Editing a minibinder against a MoaD/ThiS family protein

The target was a MoaD/ThiS family protein from Natrarchaeobius.

Target sequence: MTVEIRVFGPFRDVVGRKHVTWPVTRGMTVDDLLTELVERHPAVEHYLYDDDELVHRIAITKNKAHIGQLEGVDTVIEDGDTIRIAPPVSGGGSADYQPTEFGR

Starting binder sequence: SEKEVEIVEKAAKEGKMTPKHEALLAKLLRKVIRRALRKTRGVKDPDKKRAIAKEVAREIFKYIGIVEQLGTNPAPSPPIRIVARRLRRLGLIQ

Co-folded model of the target and the binder:
């Protein structure tokens, strides 16, 4: 079983890629996946968590649904899912988190 | 949280661990794992890594009895199996 993890903003810089195919096991949740991501890429922890709590405004989607519309971090991951992890939206910075998709 | 710990401990003491209690325990243990990973980030000295592991192991000690009891009972739910495997890989439990 595998899923695709798509990372944006500072998560992309830490992971070093836009997309990562990730092996998963039956019954894994989003919380398990985030813990594995931190295990593989420790610097991700800084952007995901504040005092061991997931930063409220981190956007995580399973396919097209924000996990807040599902079971939050307890949402079960299924084979072939696309998991997107994006930083909070903040004004003033880069106009778009996908500035290089067309240039390469 | 302290309340979540109390809920799990009471259920385990009374022999009433449900899949929801096991998922909660796994959630608590994942927080401990992430803290351990944060504390060992960039640490290359094996002695310093072992000292951090001992500190973290003391933190999970209150859950060790629960995890061991689950390992002798009917097959634990996926959340417990997944987190237990991760704890063993990190050297935090046997």
């Amino acid at each position: 079983m595998t899923v695709e993890i798509r990372v944006f903003g500072p998560f992309r810089d830490v992971v070093g890629r836009k997309h990562v195919t990730w092996p998963v096991t039956r019954g894994m949740t989003v919380d398990d996946l985030l813990t594995e991501l931190v295990e593989r890429h420790p610097a991700v922890e800084h952007y995901l968590y504040d005092d061991d709590e997931l930063v409220h405004r981190i956007a995580i989607t399973k396919n097209k649904a924000h996990i807040g519309q599902l079971e939050g971090v307890d949402t079960v991951i299924e084979d072939g899912d696309t998991i997107r992890i994006a930083p909070p939206v903040s004004g003033g910075g880069s106009a778009d988190y996908q500035p290089t998709e067309f240039g390469r | 949280s302290e309340k979540e710990v109390e809920i799990v401990e009471k259920a385990a003491k009374e022999g009433k661990m449900t899949p929801k209690h096991e998922a909660l325990l796994a959630k608590l243990l994942r927080k401990v794992i992430r803290r351990a990973l944060r504390k060992t980030r960039g640490v290359k000295d094996p002695d310093k890594k072992r000292a951090i592991a001992k500190e973290v192991a003391r933190e999970i000690f209150k859950y060790i009895g629960i995890v061991e009891q689950l390992g002798t009972n009917p097959a634990p739910s996926p959340p417990i199996r997944i987190v237990a495997r991760r704890l063993r890989r990190l050297g935090l439990i046997q």

All structures and binding changes here were predicted by computer, not measured at the bench.

The first round changed the binder's isoleucine 82 to serine. In helix 5, Ile82 had rested against the target's Met28. Relative to the starting sequence, the edit was predicted to strongly favor complex formation, and the variant became the parent sequence. Ser82 hydrogen-bonded to the target's Asp32, and the pose shifted, with the binder's Arg30 leaving Asp32 for Val73 and Asp74. A small hydroxyl group probably suited this acidic spot better than a bulky hydrocarbon.

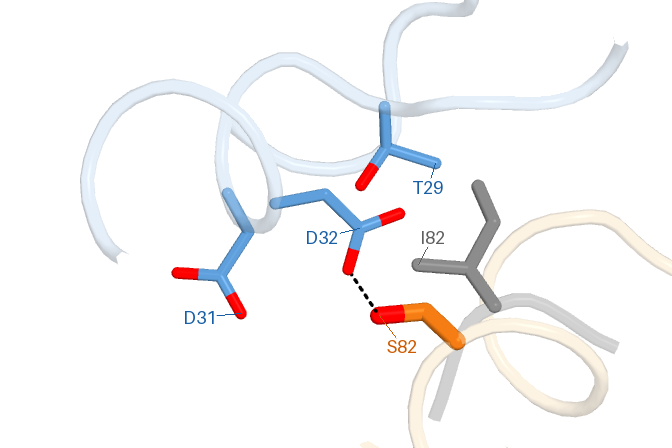
Isoleucine 82 to serine near the target's Thr29, Asp31 and Asp32, with the old side chain gray, the new one orange and target residues blue. The close-ups each come from a single predicted structure, whose polar contacts are dashed; a bond that most other predictions lack is treated as absent in the text.

Round two combined arginine 30 to lysine, arginine 34 to glutamate, arginine 35 to alanine and arginine 41 to glutamine. In helix 2, Arg30 had formed salt bridges with the target's Asp31 and Asp74, Arg34 had paired with Asp31, and Arg35 had touched Asp52. The loop residue Arg41 had paired with the target's Glu45. These edits sharply reduced predicted binding, and the parent sequence stayed. No reliable pose emerged, plausibly because so much positive charge was lost opposite an acidic surface.

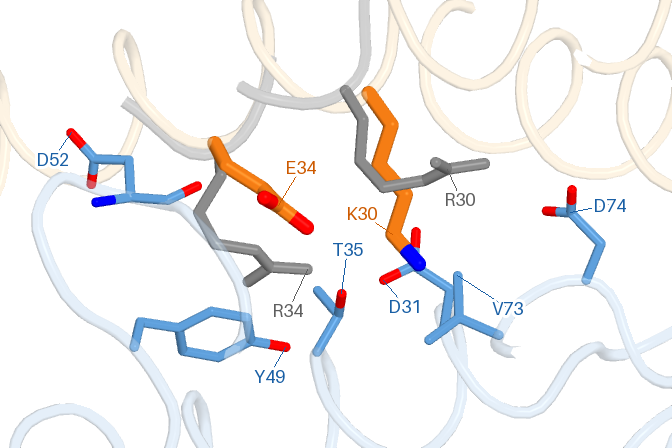
Arginine 34 to glutamate and arginine 30 to lysine, with the target's Asp31, Tyr49, Asp52 and Asp74.

Round three tried arginine 34 to lysine, arginine 35 to lysine, arginine 86 to phenylalanine and arginine 89 to histidine. Besides its salt bridge, Arg34 had hydrogen-bonded to the target's Thr35 and Tyr49, while Arg35 lay against Asp52. In helix 5, Arg86 had paired with the target's Asp31 and Asp32, and Arg89 with Glu39. Predicted affinity was greatly diminished, and the edits were dropped. The complex could not be modelled with confidence. Lost helix 5 salt bridges may have contributed, though no edit was isolated.

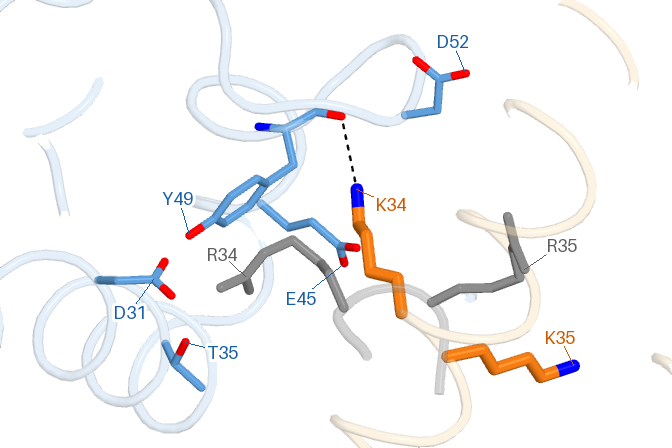
Arginine 34 to lysine and arginine 35 to lysine, with the target's Asp31, Tyr49 and Asp52.

Round four changed arginine 38 to histidine. This helix 2 arginine had packed against the target's Glu45 and paired with Asp52. With the edit in place, predicted binding fell steeply, so the parent sequence was kept. No dependable pose remained. Histidine, shorter and mostly uncharged, probably could not span these acidic residues.

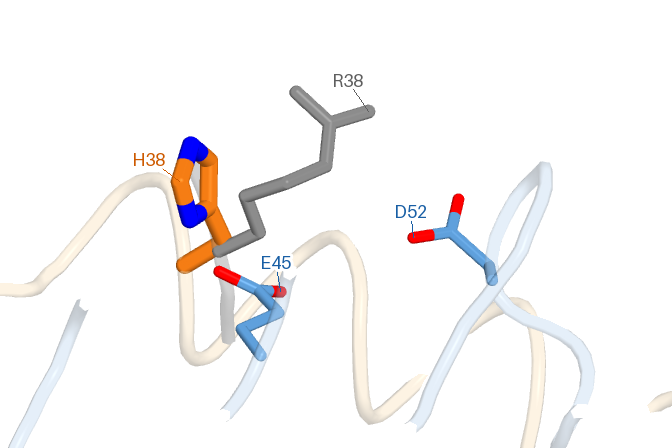
Arginine 38 to histidine, with the target's Glu45 and Asp52.

Round five changed valine 83 to isoleucine, at a helix 5 position with no lasting target contact. Predicted binding after the edit was stronger, and this variant became the parent sequence. Ile83 made no lasting contact either, and the binder's Arg86 lost a hydrogen bond to the target's Thr35. The contacts did not explain the gain, although better packing within the binder was a possibility.

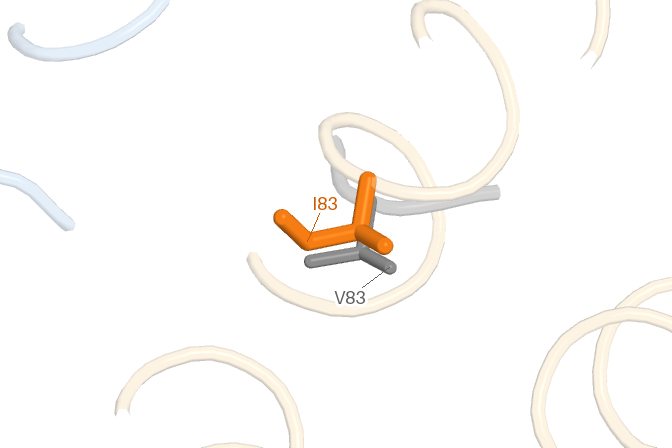
Valine 83 to isoleucine, with no target residue close enough to be drawn.

Round six changed proline 78 to serine. In helix 5, Pro78 had sat against the target's Val76. Relative to the parent sequence, the edit seemed in the model to strongly disfavor complex formation, and it was discarded. Ser78 touched the target's Glu71 instead, the binder's Ser82 switched from Asp32 to Asp74, and Arg30 lost its salt bridge to Asp31. Proline's rigid ring may have helped seat this helix.

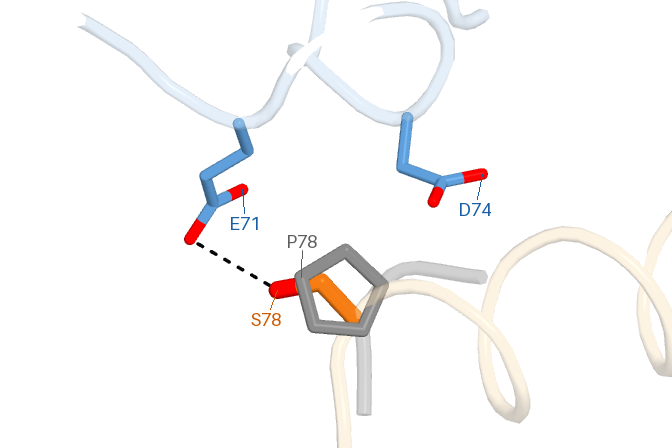
Proline 78 to serine, with the target's Glu71 and Asp74.

Round seven changed arginine 30 to glutamine. Arg30 had linked the target's Asp31 and Asp74 while leaning on Val73. In this binder, the edit greatly reduced predicted binding and was not kept. The model found no convincing pose. Glutamine can donate hydrogen bonds, but the site apparently needed arginine's charge or reach.

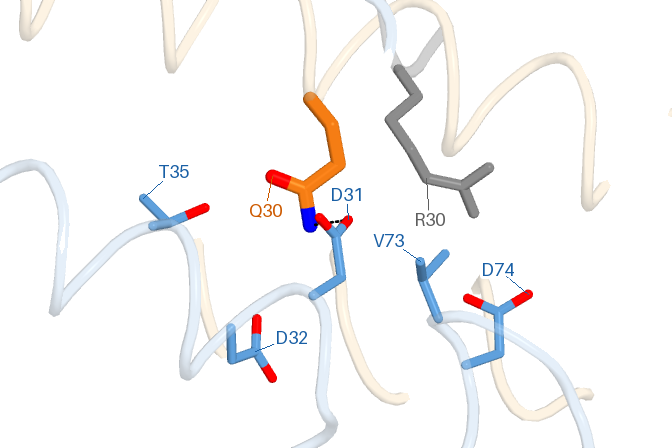
Arginine 30 to glutamine, with the target's Asp31, Val73 and Asp74.

Round eight brought together arginine 35 to glutamine, arginine 81 to lysine, arginine 86 to lysine and arginine 89 to glutamate. Arg35 had paired with the target's Asp52, Arg86 with Asp31 and Asp32, and Arg89 with Glu39. Arg81, in helix 5, had only grazed the target's Arg26 and Gly27. Predicted affinity was diminished versus the parent sequence, which was retained. Gln35 hydrogen-bonded to Asp52 and Lys86 preserved the salt bridges, but Lys81 and Glu89 had no stable partner. Repulsion between Glu89 and the target's Glu39 was one possible cause.

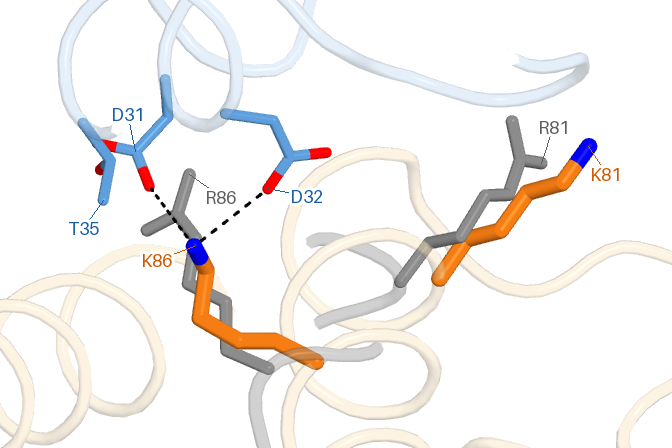
Arginine 86 to lysine and arginine 81 to lysine, with the target's Asp31, Asp32 and Thr35.

Round nine tested lysine 31 to histidine, arginine 34 to glutamine, arginine 38 to asparagine and proline 78 to methionine. Lys31, in helix 2, had paired with the target's Asp51 and Glu53, Arg34 with Asp31, and Arg38 with Asp52, while Pro78 touched Val76. With these edits in place, predicted binding fell sharply, and they were set aside. No trustworthy pose was found, consistent with the earlier single edits at positions 38 and 78.

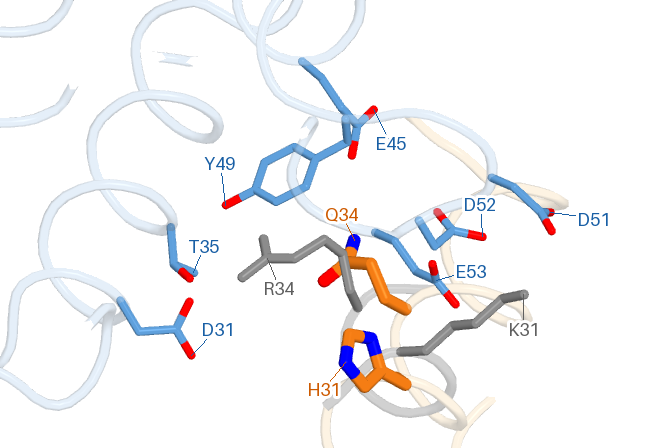
Arginine 34 to glutamine and lysine 31 to histidine, with the target's Asp31, Tyr49, Asp51 and Glu53.

Round ten changed arginine 35 to glutamate. Arg35 had packed against the target's Asp52 and formed a salt bridge with it. Predicted binding after the edit was much weaker, leaving the parent sequence in place. Glu35 hardly reached Asp52, and the binder's Arg89 lost its salt bridge to Glu39. The new negative charge was probably repelled by the target's acidic loop.

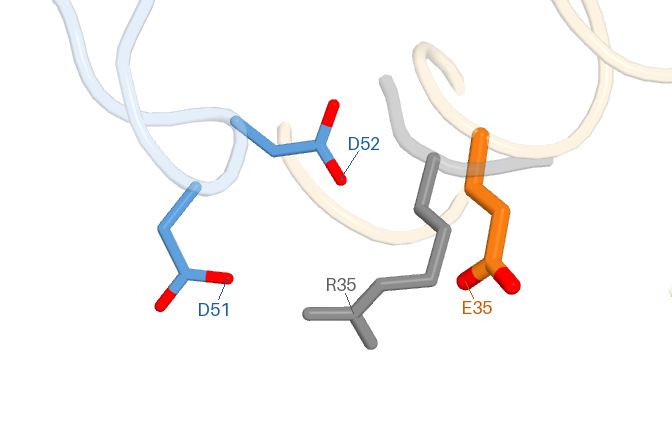
Arginine 35 to glutamate, with the target's Asp51 and Asp52.

Round eleven changed arginine 86 to valine. Arg86 had paired with the target's Asp31 and Asp32 and hydrogen-bonded to the Asp31 backbone. Relative to the parent sequence, the edit was predicted to heavily disfavor complex formation and was rejected. The binder had no well-defined placement, probably because short, nonpolar valine left those aspartates without a key partner.

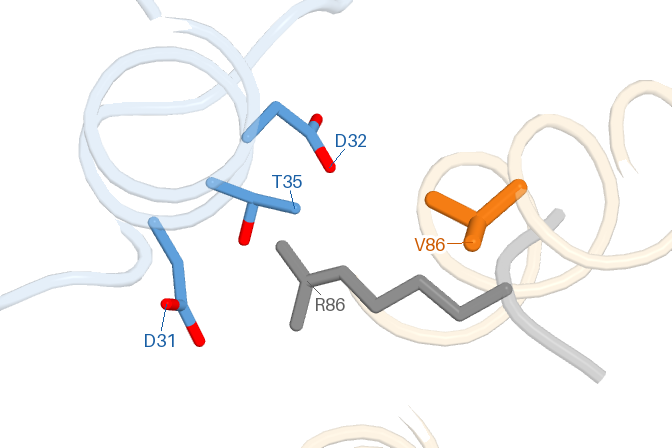
Arginine 86 to valine, with the target's Asp31, Asp32 and Thr35.

Round twelve changed arginine 81 to serine. Arg81 had just brushed the target's Arg26 and Gly27. The edit reduced predicted binding, so it was not carried forward. Ser81 had no persistent target contact, and the contacts offered no clear explanation.

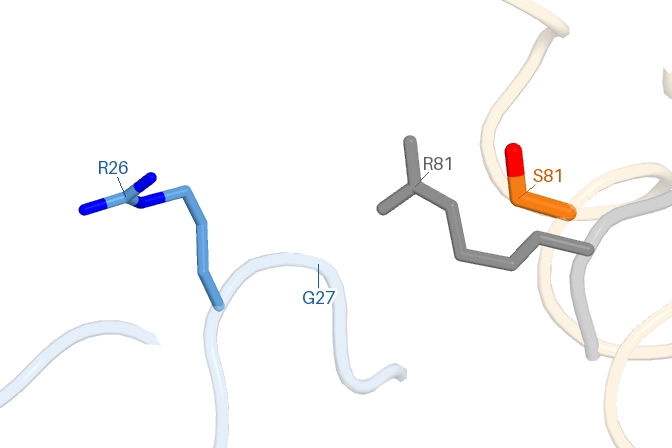
Arginine 81 to serine, with the target's Arg26 and Gly27.

Round thirteen combined arginine 34 to threonine, arginine 35 to tyrosine, arginine 41 to leucine and arginine 89 to histidine. These arginines had paired with the target's Asp31, Asp52, Glu45 and Glu39, respectively. Predicted affinity was far below that of the parent sequence, which stood. No credible pose formed, likely reflecting the combined loss of charge pairing.

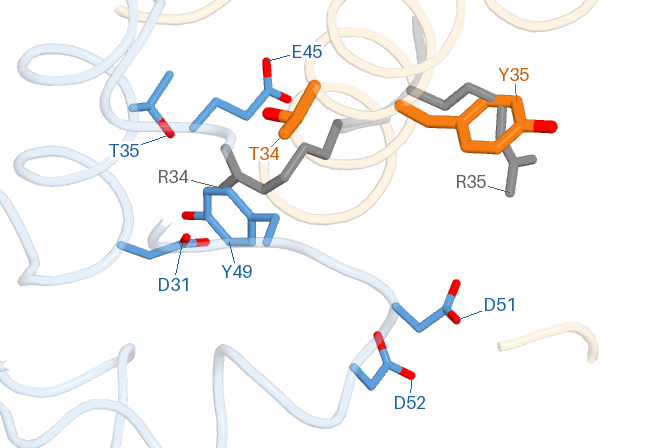
Arginine 34 to threonine and arginine 35 to tyrosine, with the target's Asp31, Tyr49 and Asp52.

Round fourteen tried alanine 23 to valine, arginine 34 to tyrosine, arginine 41 to tyrosine and arginine 86 to histidine. Ala23, in helix 2, had skimmed the target's Asp74. Arg34 and Arg86 had shared Asp31, and Arg41 had contacted Pro42 and Glu45. With these edits in place, predicted binding fell a long way, and none was kept. The pose was unresolved, and the aromatic rings presumably could not replace the salt bridges.

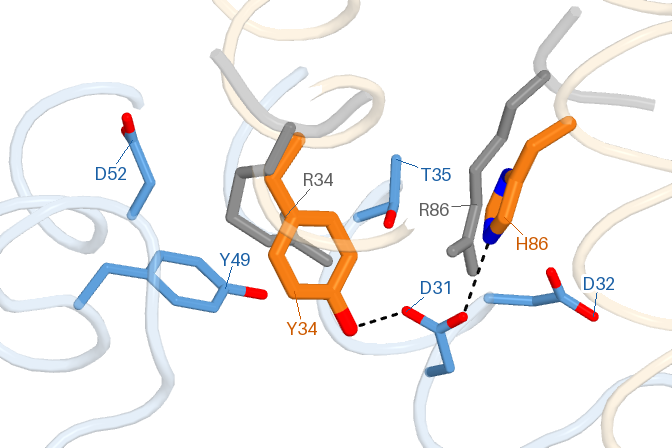
Arginine 34 to tyrosine and arginine 86 to histidine, with the target's Asp31, Asp32 and Tyr49.

Round fifteen changed arginine 81 to tyrosine, where the old side chain had only fleetingly met the target's Arg26 and Gly27. Predicted binding after the edit was far weaker, and the parent sequence remained. Tyr81 found no steady partner, and the binder's Arg89 lost its salt bridge to the target's Glu39. The bulky ring may have disturbed the seating of helix 5.

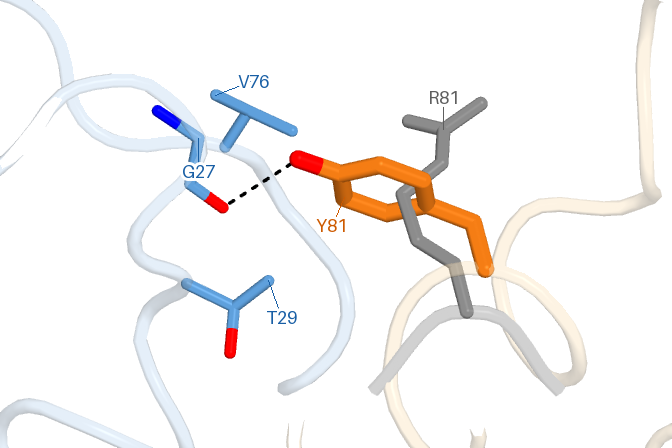
Arginine 81 to tyrosine, with the target's Gly27, Thr29 and Val76.

Round sixteen combined lysine 31 to arginine, arginine 35 to methionine, arginine 81 to alanine and arginine 86 to lysine. Lys31 had paired with the target's Asp51 and Glu53, Arg35 with Asp52, and Arg86 with Asp31 and Asp32, while Arg81 had grazed Arg26 and Gly27. Relative to the parent sequence, the edits seemed in the model to favor complex formation, and all were adopted. Arg31 kept the salt bridges and added a hydrogen bond to the target's Asp51 backbone. Met35 packed against Asp52, Lys86 still paired with Asp31 and Asp32, and Ala81 stayed clear. The binder's Arg85 gained a hydrogen bond to the target's Gly27 backbone. The new hydrogen bonds may have helped, but no single edit could be credited.

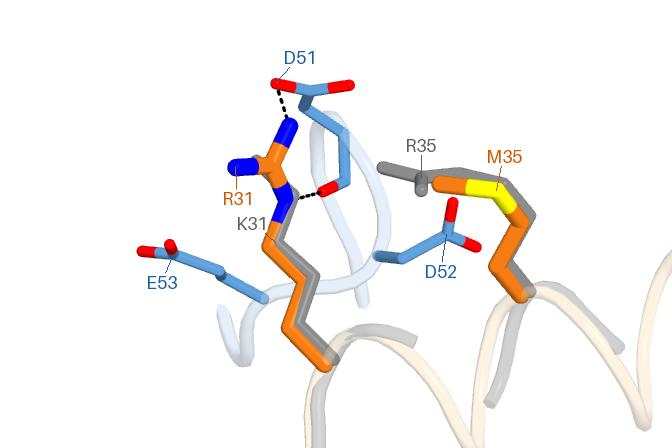
Lysine 31 to arginine and arginine 35 to methionine, with the target's Asp51, Asp52 and Glu53.

This was the best design overall, carrying the edits from rounds one, five and sixteen. It had a confidently modelled interface and was predicted to bind far better than the start.

Final binder sequence: SEKEVEIVEKAAKEGKMTPKHEALLAKLLRRVIRMALRKTRGVKDPDKKRAIAKEVAREIFKYIGIVEQLGTNPAPSPPIASIARKLRRLGLIQ

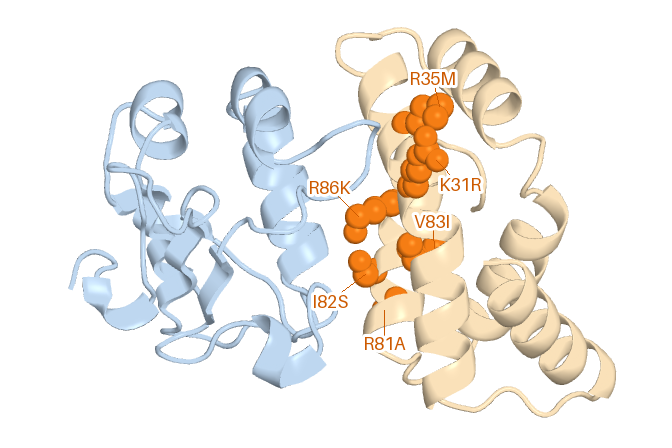
The whole final complex, with the target pale blue, the binder pale orange and side chains that differ from the start as orange spheres.

Against this acidic target, the predictions favored long, positively charged side chains on binder helices 2 and 5. Single edits supported arginine at 30 for the target's Asp31 and Asp74, and at 38 for Glu45 and Asp52. Position 86, facing Asp31 and Asp32, accepted arginine or lysine. Basic residues at binder positions 31, 34, 41 and 89 also formed salt bridges, though they were only edited in groups.

Elsewhere in the binder, the predictions favored a small polar serine at 82 for the target's Asp32, proline at 78 against Val76, and isoleucine at 83. The best design tolerated methionine at 35 and alanine at 81. They disfavored glutamate at 35, serine or tyrosine at 81, and short or neutral replacements for the central arginines.